The target is a hemerythrin domain-containing protein from Devosia.

Target sequence: MPRPDPATVHQVALDHQALLLLCDLLESVADRLPHDLDRAECLILGRALAPMLHRIRQHEEQVLFPALLGWGAVLPDIVETIDRLRLEHQVDGCYAEDVEDMLRSYGESRPNLAPDAAGFMLRGFFESLRRHVAFERQLLVPLFELTAEGRRGERS

Starting binder sequence: MDKFFKKLENKVDFGPDKLDPSSRSKLKEFRPLMPKLREIRKRADSEEDEEEEVELAVEILELAFDLTVAFEKARRQRRRR

Backbone model:
């Protein structure tokens, strides 16, 4: 079975950088609640969040995960790992909808949650995304370094 | 958010032409938008101006994420060579 296309895994790594940037922007919003909120930023992030998250996760589920499963005999836990990652994508997707609704409500000056609850929602969400990215990075980097360059003990 | 846009705008001004064709197209689309956003912000004192600002900033943010990924991809490719 052929290994996953290195370009596919590279694209996933780049998408992870975009997700971490999104998390930094959401954290900035959470840090400014309740006293220094930027309504326009809330509207902007509330509109941009789901399309970006959807595109990245769709690539993983439609391209990366099937490629990993096709290669599967090298990774003994890969089926359970992919099942877990699919579930995390579902949970984070539902969470993102709530985050979008909350950001829109604050941007429209009709908050649907008290500031403390909104802050907890934001932090739960971006920390969940950060953990998801960290797990995927740890899973994928040694795999491709092992198959592409031969050895661990990364030289650079 | 504004710091992110500023950093990307600076890269666009000094960035090389080593981007793939799709990313170069996005770069061309991005370049005029930052001056346009600044013009809207200078005059913005109405609800119509606020909506125009938000719509433009969403477009800029979506392009900015794509371009950030494209610049990082180009940088990693240079390291491999």
């Amino acid at each position: 079975m052929p290994r996953p296309d290195p370009a596919t895994v590279h694209q996933v790594a780049l998408d992870h950088q975009a997700l971490l940037l999104l998390c930094d922007l959401l954290e900035s919003v959470a840090d400014r609640l309740p006293h220094d909120l930027d309504r326009a930023e809330c509207l902007i992030l509330g509109r941009a969040l789901a399309p970006m998250l959807h595109r990245i996760r769709q690539h993983e589920e439609q391209v990366l995960f099937p490629a990993l499963l096709g290669w599967g005999a090298v990774l003994p836990d890969i089926v359970e790992t992919i099942d877990r990652l699919r579930l995390e994508h579902q949970v984070d997707g539902c969470y993102a909808e709530d985050v979008e609704d909350m950001l829109r409500s604050y941007g429209e000056s009709r908050p649907n949650l008290a500031p403390d609850a909104a802050g907890f929602m934001l932090r739960g969400f971006f920390e969940s995304l950060r953990r998801h990215v960290a797990f995927e990075r740890q899973l994928l980097v040694p795999l491709f370094e092992l198959t592409a360059e031969g050895r661990r003990g990364e030289r650079s | 958010m504004d710091k992110f846009f500023k950093k990307l705008e600076n890269k666009v001004d000094f960035g090389p032409d080593k981007l793939d064709p799709s990313s170069r197209s996005k770069l061309k689309e991005f370049r005029p938008l930052m001056p346009k956003l600044r013009e809207i912000r200078k005059r913005a004192d109405s609800e119509e101006d606020e909506e125009e600002e938000v719509e433009l900033a969403v477009e800029i943010l979506e392009l900015a994420f794509d371009l950030t990924v494209a610049f990082e991809k180009a940088r990693r490719q240079r390291r491999r060579r």

All structures and binding outcomes here are predictions from modeled complexes, not measurements.

## Mutant 1

Do the binder mutations E50D, E62D and R76K strengthen, weaken or preserve binding?

Result: They preserve it, by this estimate, so the starting binder remains the working design. Position 50 loses its salt bridge to target Arg39, suggesting that this pair is dispensable. Asp62 grazes target Arg55, and position 76 loses a faint contact with target Gln17.

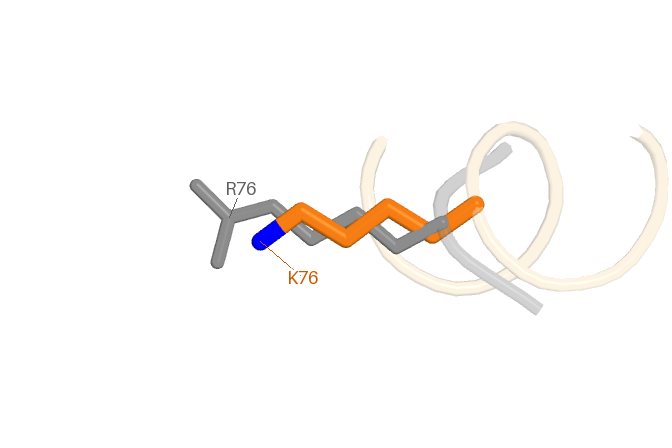
R76K, with the old binder overlaid on the new pose: old side chain gray, new orange, and no target residue (blue in other close-ups) near enough to draw. Throughout, dashed lines are the polar contacts of just the one model drawn; the discussion ignores those that don't recur across predictions.

## Mutant 2

What is the expected outcome of E50F, E55Y and R76N?

Result: Probably unchanged binding; none is kept. Phe50 trades the salt bridge for packing against target Arg39, Ala40 and Leu43, with no net gain. Tyr55, like the glutamate before it, only brushes target Arg47, and Asn76 makes no lasting contact.

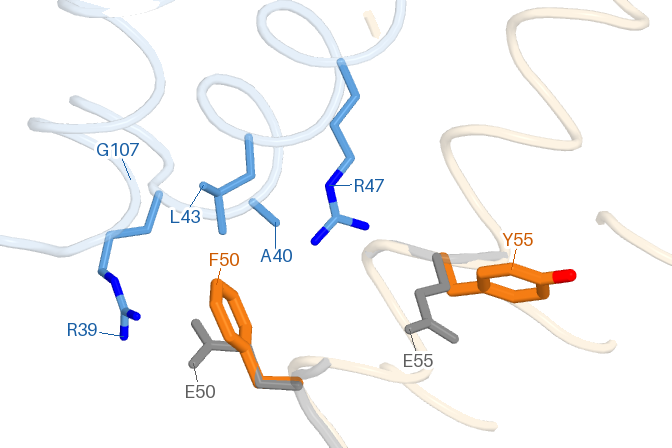
E50F and E55Y beside target Arg39, Ala40, Leu43 and Arg47.

## Mutant 3

Which binds more strongly, the working design or its E51N, V54I, E62D mutant?

Result: Neither; they look equivalent in the prediction, and the working design stays. Asn51 gives up a salt bridge to target Arg47, while Asp62 forms one with target Arg55. The larger Ile54 adds target Ile44 to its contacts with Leu43 and Arg47. Gains and losses may cancel.

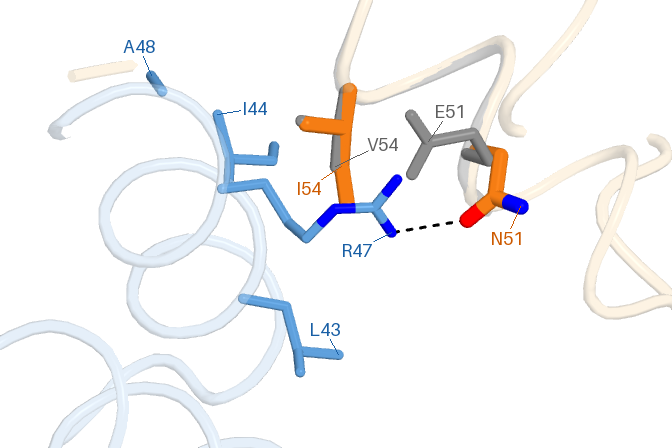
V54I and E51N near target Leu43, Ile44 and Arg47, with the old binder overlaid on the new pose.

## Mutant 4

Would you estimate that F4L and V58T strengthen, weaken or preserve binding?

Result: They strengthen it, by this estimate, and both enter the working design. Leu4, in the binder's first helix, packs against target Leu21 as phenylalanine did. In the third helix, Val58 rested on target Ile44, whereas Thr58 only grazes Ile44 and Arg47. These contacts do not explain the gain.

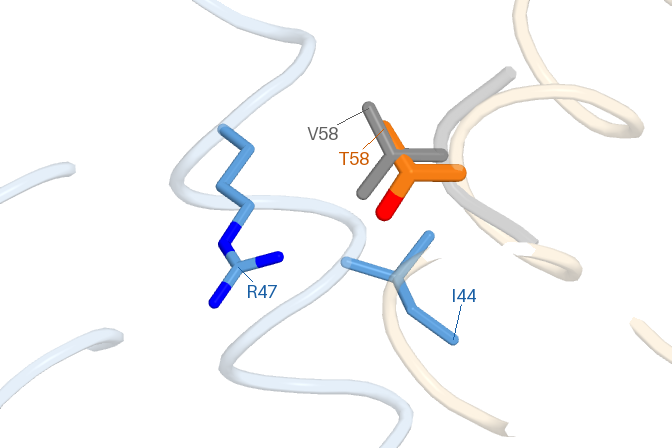
V58T beside target Ile44 and Arg47.

## Mutant 5

What should we expect from M1E, E53K and F65Y?

Result: Probably greatly diminished binding, with no reliable pose; all are dropped. Phe65 sat against target Leu21, Leu22, Leu25 and Met52, a hydrophobic patch that may not accept tyrosine's hydroxyl. Replacing Met1, which lay on target Glu41 and Ile44, could also bring like charges together. Glu53 only skimmed target Ala40.

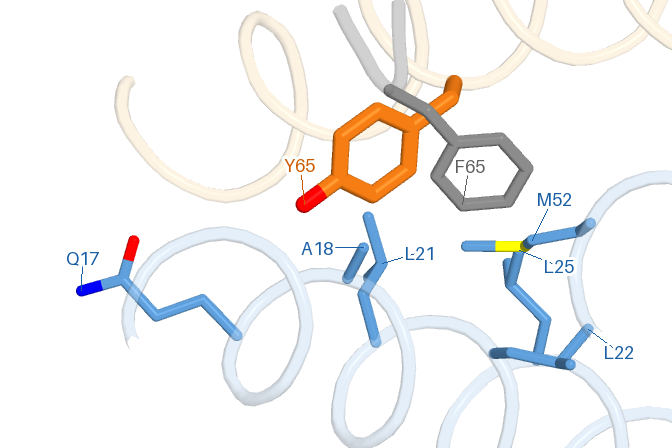
F65Y among target Leu21, Leu22, Leu25 and Met52.

## Mutant 6

How does L4V, V54F, E72T rank against the working design?

Result: The working design is predicted to bind far more strongly and stays; the mutant finds no convincing pose. Phenylalanine may crowd the site Val54 held against target Leu43, Ile44 and Arg47, and Val4 may fall short of target Leu21. Glu72 had only grazed target Gln17.

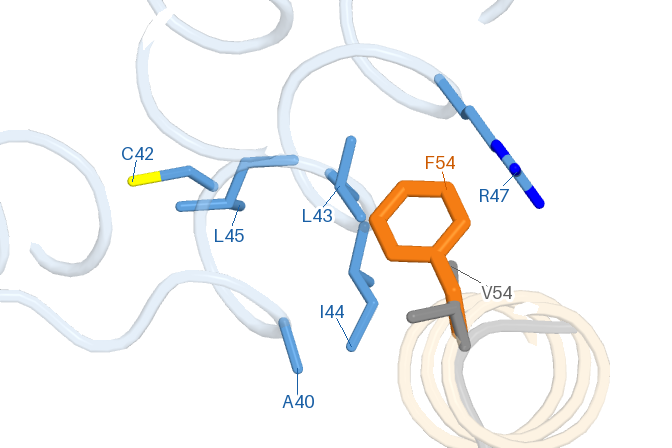
V54F near target Leu43, Ile44 and Arg47, with the mutant overlaid on the earlier pose.

## Mutant 7

Do P16H, E50Q and T68G strengthen, weaken or preserve binding?

Result: They weaken it, by this estimate, and are discarded. Gly68 loses threonine's packing on target Leu21 and may loosen the helix. Gln50 loses the bridge to target Arg39, but that loss was tolerated earlier. Loop position 16 has no stable target contact either way.

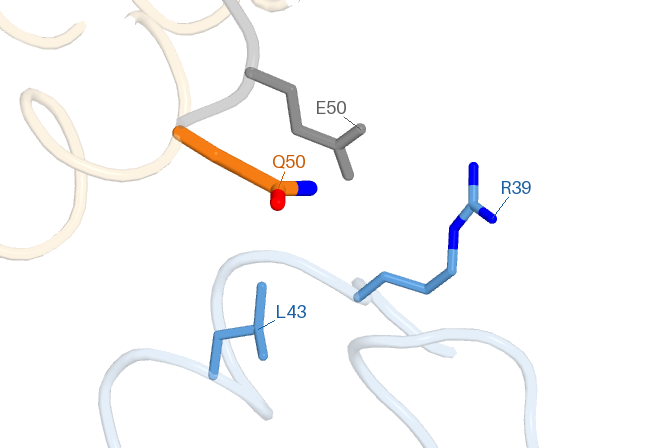
E50Q beside target Arg39 and Leu43.

## Mutant 8

What is the likely outcome of F65Y and R76E?

Result: Probably much poorer binding, without a dependable pose; neither is kept. Arg76 only brushed target Leu14, and earlier replacements there were tolerated. Suspicion falls again on a hydroxyl in the target's leucine-rich patch, though the charge reversal could contribute.

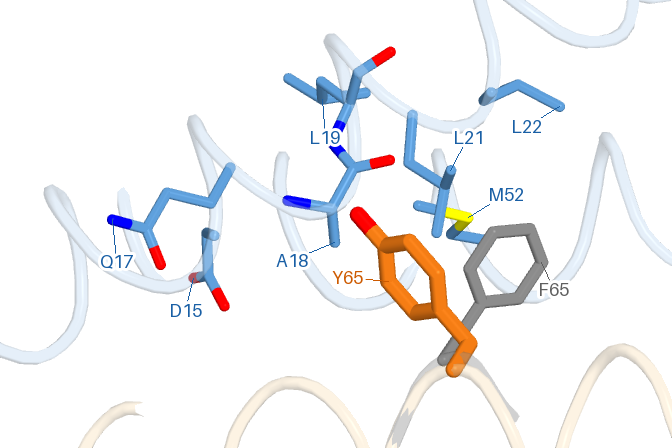
F65Y near target Leu21, Leu22 and Met52, with the mutant overlaid on the earlier pose.

## Mutant 9

Which binds more strongly, the working design or K3R, V69A, K73V?

Result: The mutant appears far stronger in the prediction and becomes the working design. Lys73 hardly reached target His10, whereas Val73 packs against target Ala13 and Leu14. Ala69 keeps valine's contact with target Leu14 and adds Gln17, while binder Leu61 gains target Leu45. Compact nonpolar side chains may let the helices sit closer, outweighing the like charges now pairing binder Arg3 with target Arg32 and binder Arg76 with target Arg137.

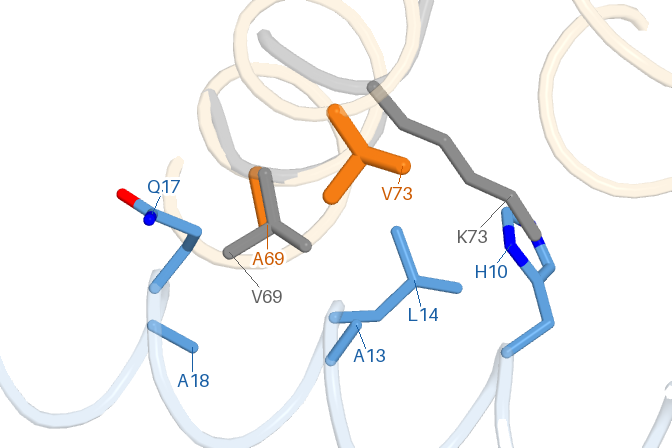
V69A and K73V near target Ala13, Leu14 and Gln17, with the old binder overlaid on the new pose.

## Mutant 10

By your estimate, do E50W and L61H strengthen, weaken or preserve binding?

Result: They are predicted to weaken it severely, leaving no credible pose, and are dropped. Leu61 lay against target Ile44, Leu45 and Ala48, a nonpolar surface that probably suits histidine poorly. Trp50 cannot bridge to target Arg39, but Phe50 was tolerated without that bridge.

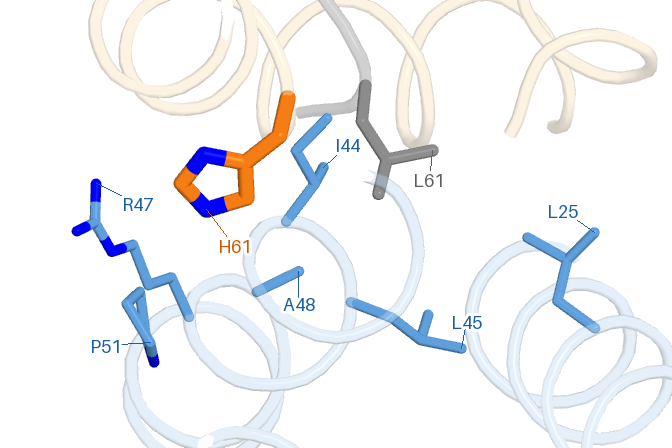
L61H beside target Ile44, Leu45 and Ala48.

## Mutant 11

What outcome is expected from A64Q and F65Y?

Result: Probably far weaker binding, with no trustworthy pose; the working design stands. Ala64 just reached target Leu21, where glutamine adds bulk and polarity. Every mutant carrying Tyr65 has fared this badly, which implicates the hydroxyl, although it has never been tested alone.

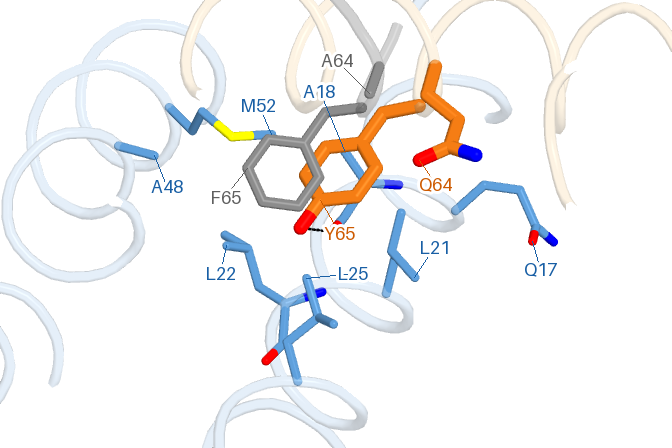
F65Y and A64Q near target Leu21, Leu22, Leu25 and Met52.

## Mutant 12

Where does V54W, L61W, V73L rank beside the working design?

Result: The working design is predicted to bind more strongly and is retained. Trp54 adds target Ala40 and Ile44, Trp61 keeps leucine's partners, and Leu73 adds target Gln17. However, the pose shifts: binder Met1 leaves target Glu41 and Leu45, and binder Leu4 leaves target Leu21. Bulk may win local contacts at the expense of overall fit.

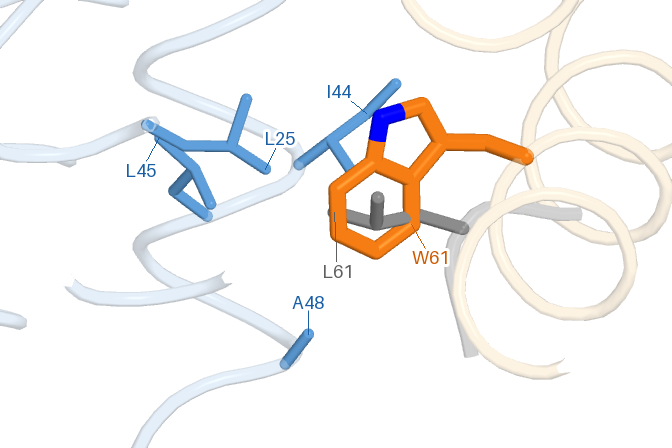
L61W beside target Leu25, Ile44, Leu45 and Ala48.

## Mutant 13

Do E51L and E55W strengthen, weaken or preserve binding?

Result: They weaken it, by this estimate; neither is kept. Leu51 loses the salt bridge to target Arg47, which Trp55 merely skims. Elsewhere, binder Leu61 loses target Leu45, and binder Val73 loses target Ala13 and Leu14. Mutant 3 tolerated losing this bridge but gained another, so the lost packing may matter as much.

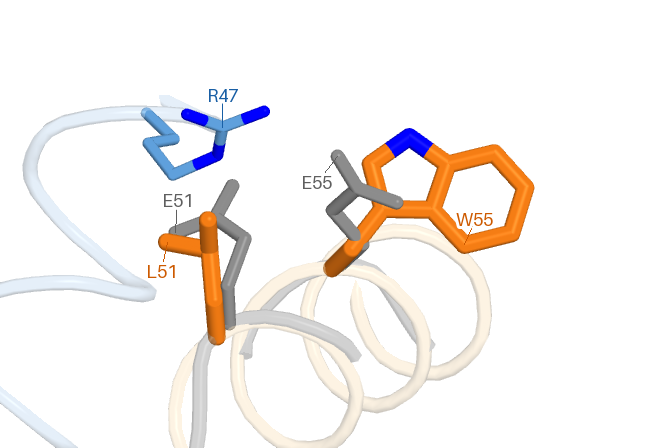
E55W and E51L beside target Arg47.

## Mutant 14

What would you expect of L61K, A64D and F65W?

Result: Probably sharply diminished binding, with no reliable pose; all are discarded. Lys61 and Asp64 introduce charges where the binder faced target Ile44, Leu45 and Leu21, and burying charge is generally costly. Trp65 adds bulk to the neighboring hydrophobic patch.

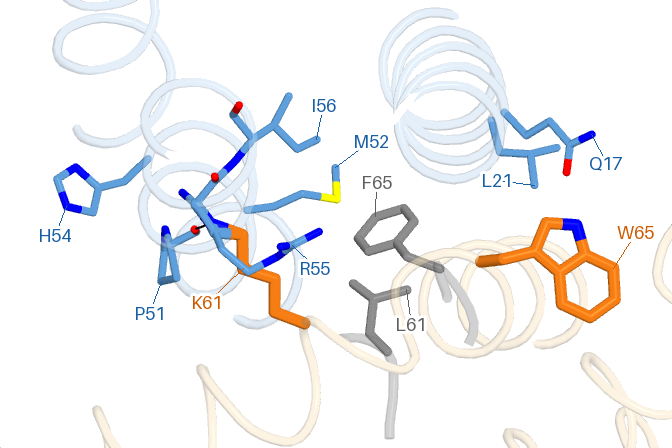
F65W and L61K with target Leu21, Met52 and Arg55.

## Mutant 15

Which binds more strongly, V54T with Q77E or the working design?

Result: The working design, by a wide predicted margin, so it stays; the mutant has no convincing pose. Thr54 puts a hydroxyl where valine packed against target Leu43 and Arg47, which may be unfavorable. Gln77 rested on target Arg151, which might be expected to welcome glutamate, so the cause remains uncertain.

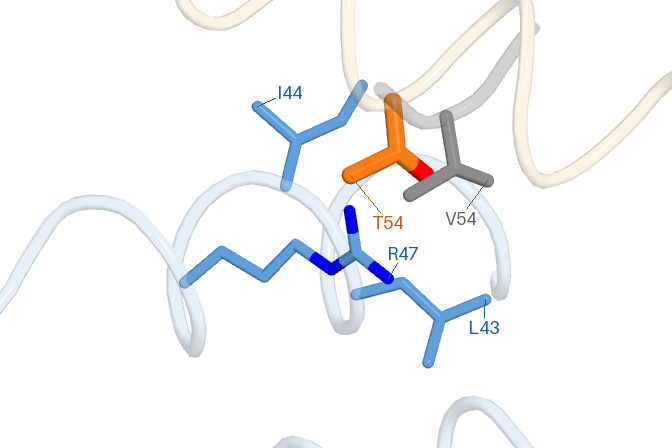
V54T beside target Leu43, Ile44 and Arg47.

## Mutant 16

Would E55D and F65W strengthen, weaken or preserve binding?

Result: They weaken it, by this estimate, and are dropped. Asp55 turns a faint contact with target Arg47 into a salt bridge, and Trp65 keeps phenylalanine's partners, but binder Leu61 loses target Leu45. The larger ring may disturb nearby packing.

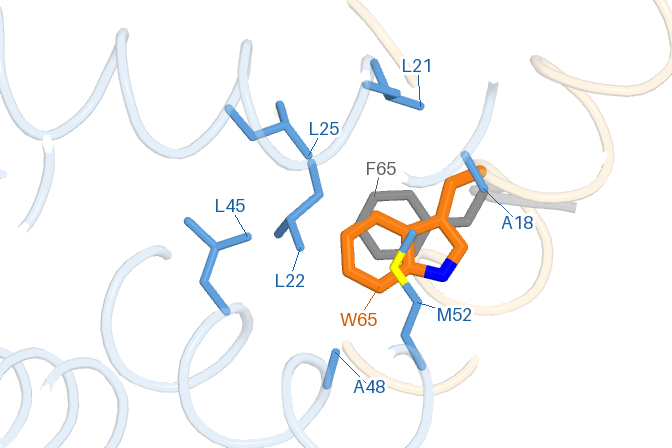
F65W among target Leu21, Leu22, Leu25 and Met52.

## Mutant 17

What is the expected outcome of K11Y, E39A and F65I?

Result: Probably improved binding; all three join the working design. Ile65 keeps target Leu21, Leu25 and Met52 and exchanges Leu22 for Ala18. Positions 11 and 39 make no steady target contact, making a better fit at 65 a plausible but unproven cause. Binder Leu4 gains target Leu25, and binder Asp20 hydrogen-bonds to target His10. Some contacts go, including the bridge from binder Glu50 to target Arg39.

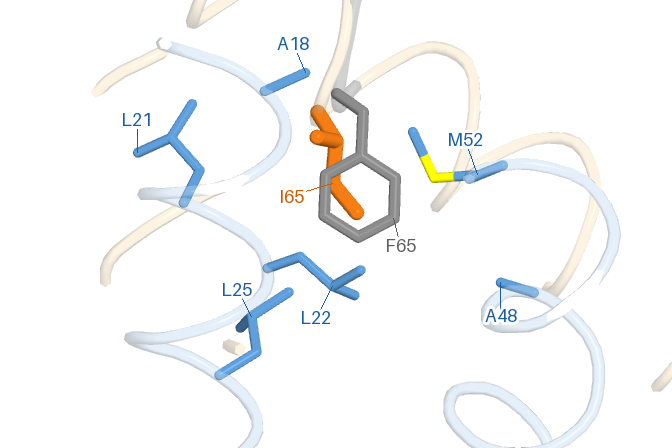
F65I among target Ala18, Leu21, Leu25 and Met52.

## Mutant 18

How does D13E, L19K, R81Q rank against the working design?

Result: The working design is predicted to bind far more strongly and stays; the mutant lacks a dependable pose. None of the replaced residues, in the first helix, a loop and the tail, held a steady target contact, so contacts cannot explain this.

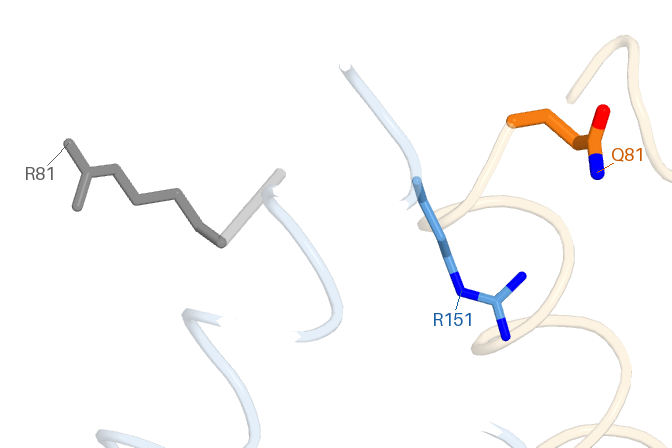
R81Q near target Arg151, with the mutant overlaid on the earlier pose.

## Mutant 19

Do S25A, E62M and D66E strengthen, weaken or preserve binding?

Result: They preserve it, by this estimate, and are not adopted. Met62 adds target Pro51 to glutamate's contacts with Ala48 and Met52, and Glu66 maintains the salt bridge to target Arg55. Position 25 has no lasting target contact either way.

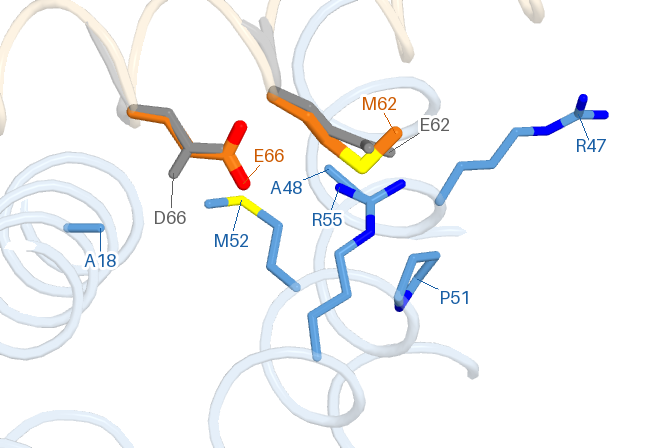
E62M and D66E near target Ala48, Pro51, Met52 and Arg55.

## What the target wants

The best design is mutant 17, carrying K3R, F4L, K11Y, E39A, V58T, F65I, V69A and K73V. It is predicted to bind far better than the starting binder.

Final sequence: MDRLFKKLENYVDFGPDKLDPSSRSKLKEFRPLMPKLRAIRKRADSEEDEEEEVELATEILELAIDLTAAFEVARRQRRRR

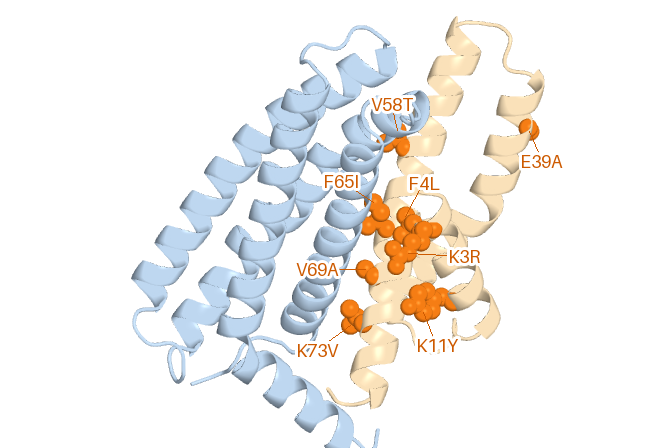
The final complex, with the target pale blue, the binder pale orange and side chains that differ from the start as orange spheres.

The predictions favor modestly sized nonpolar side chains along the binder's third helix. Ile65 meets target Ala18, Leu21, Leu25 and Met52; Leu61 covers target Ile44 and Leu45; and valine, or isoleucine, at 54 meets target Leu43 and Arg47. Compact Ala69 and Val73 suit the target stretch from Ala13 to Ala18. Thr58, Thr68 and the first helix's Leu4 add packing.

Polar residues complete the modeled interface: binder Glu51 and Asp66 pair with target Arg47 and Arg55, binder Asp20 hydrogen-bonds to target His10, and binder Glu72 and Arg76 to target Gln17. The bridge from position 50 appears dispensable.

The predictions disfavor large rings at 54, 61 and 65, polar or charged replacements at those positions and 64, and glycine at 68. Because every mutation was tested alongside others, these preferences remain inferences.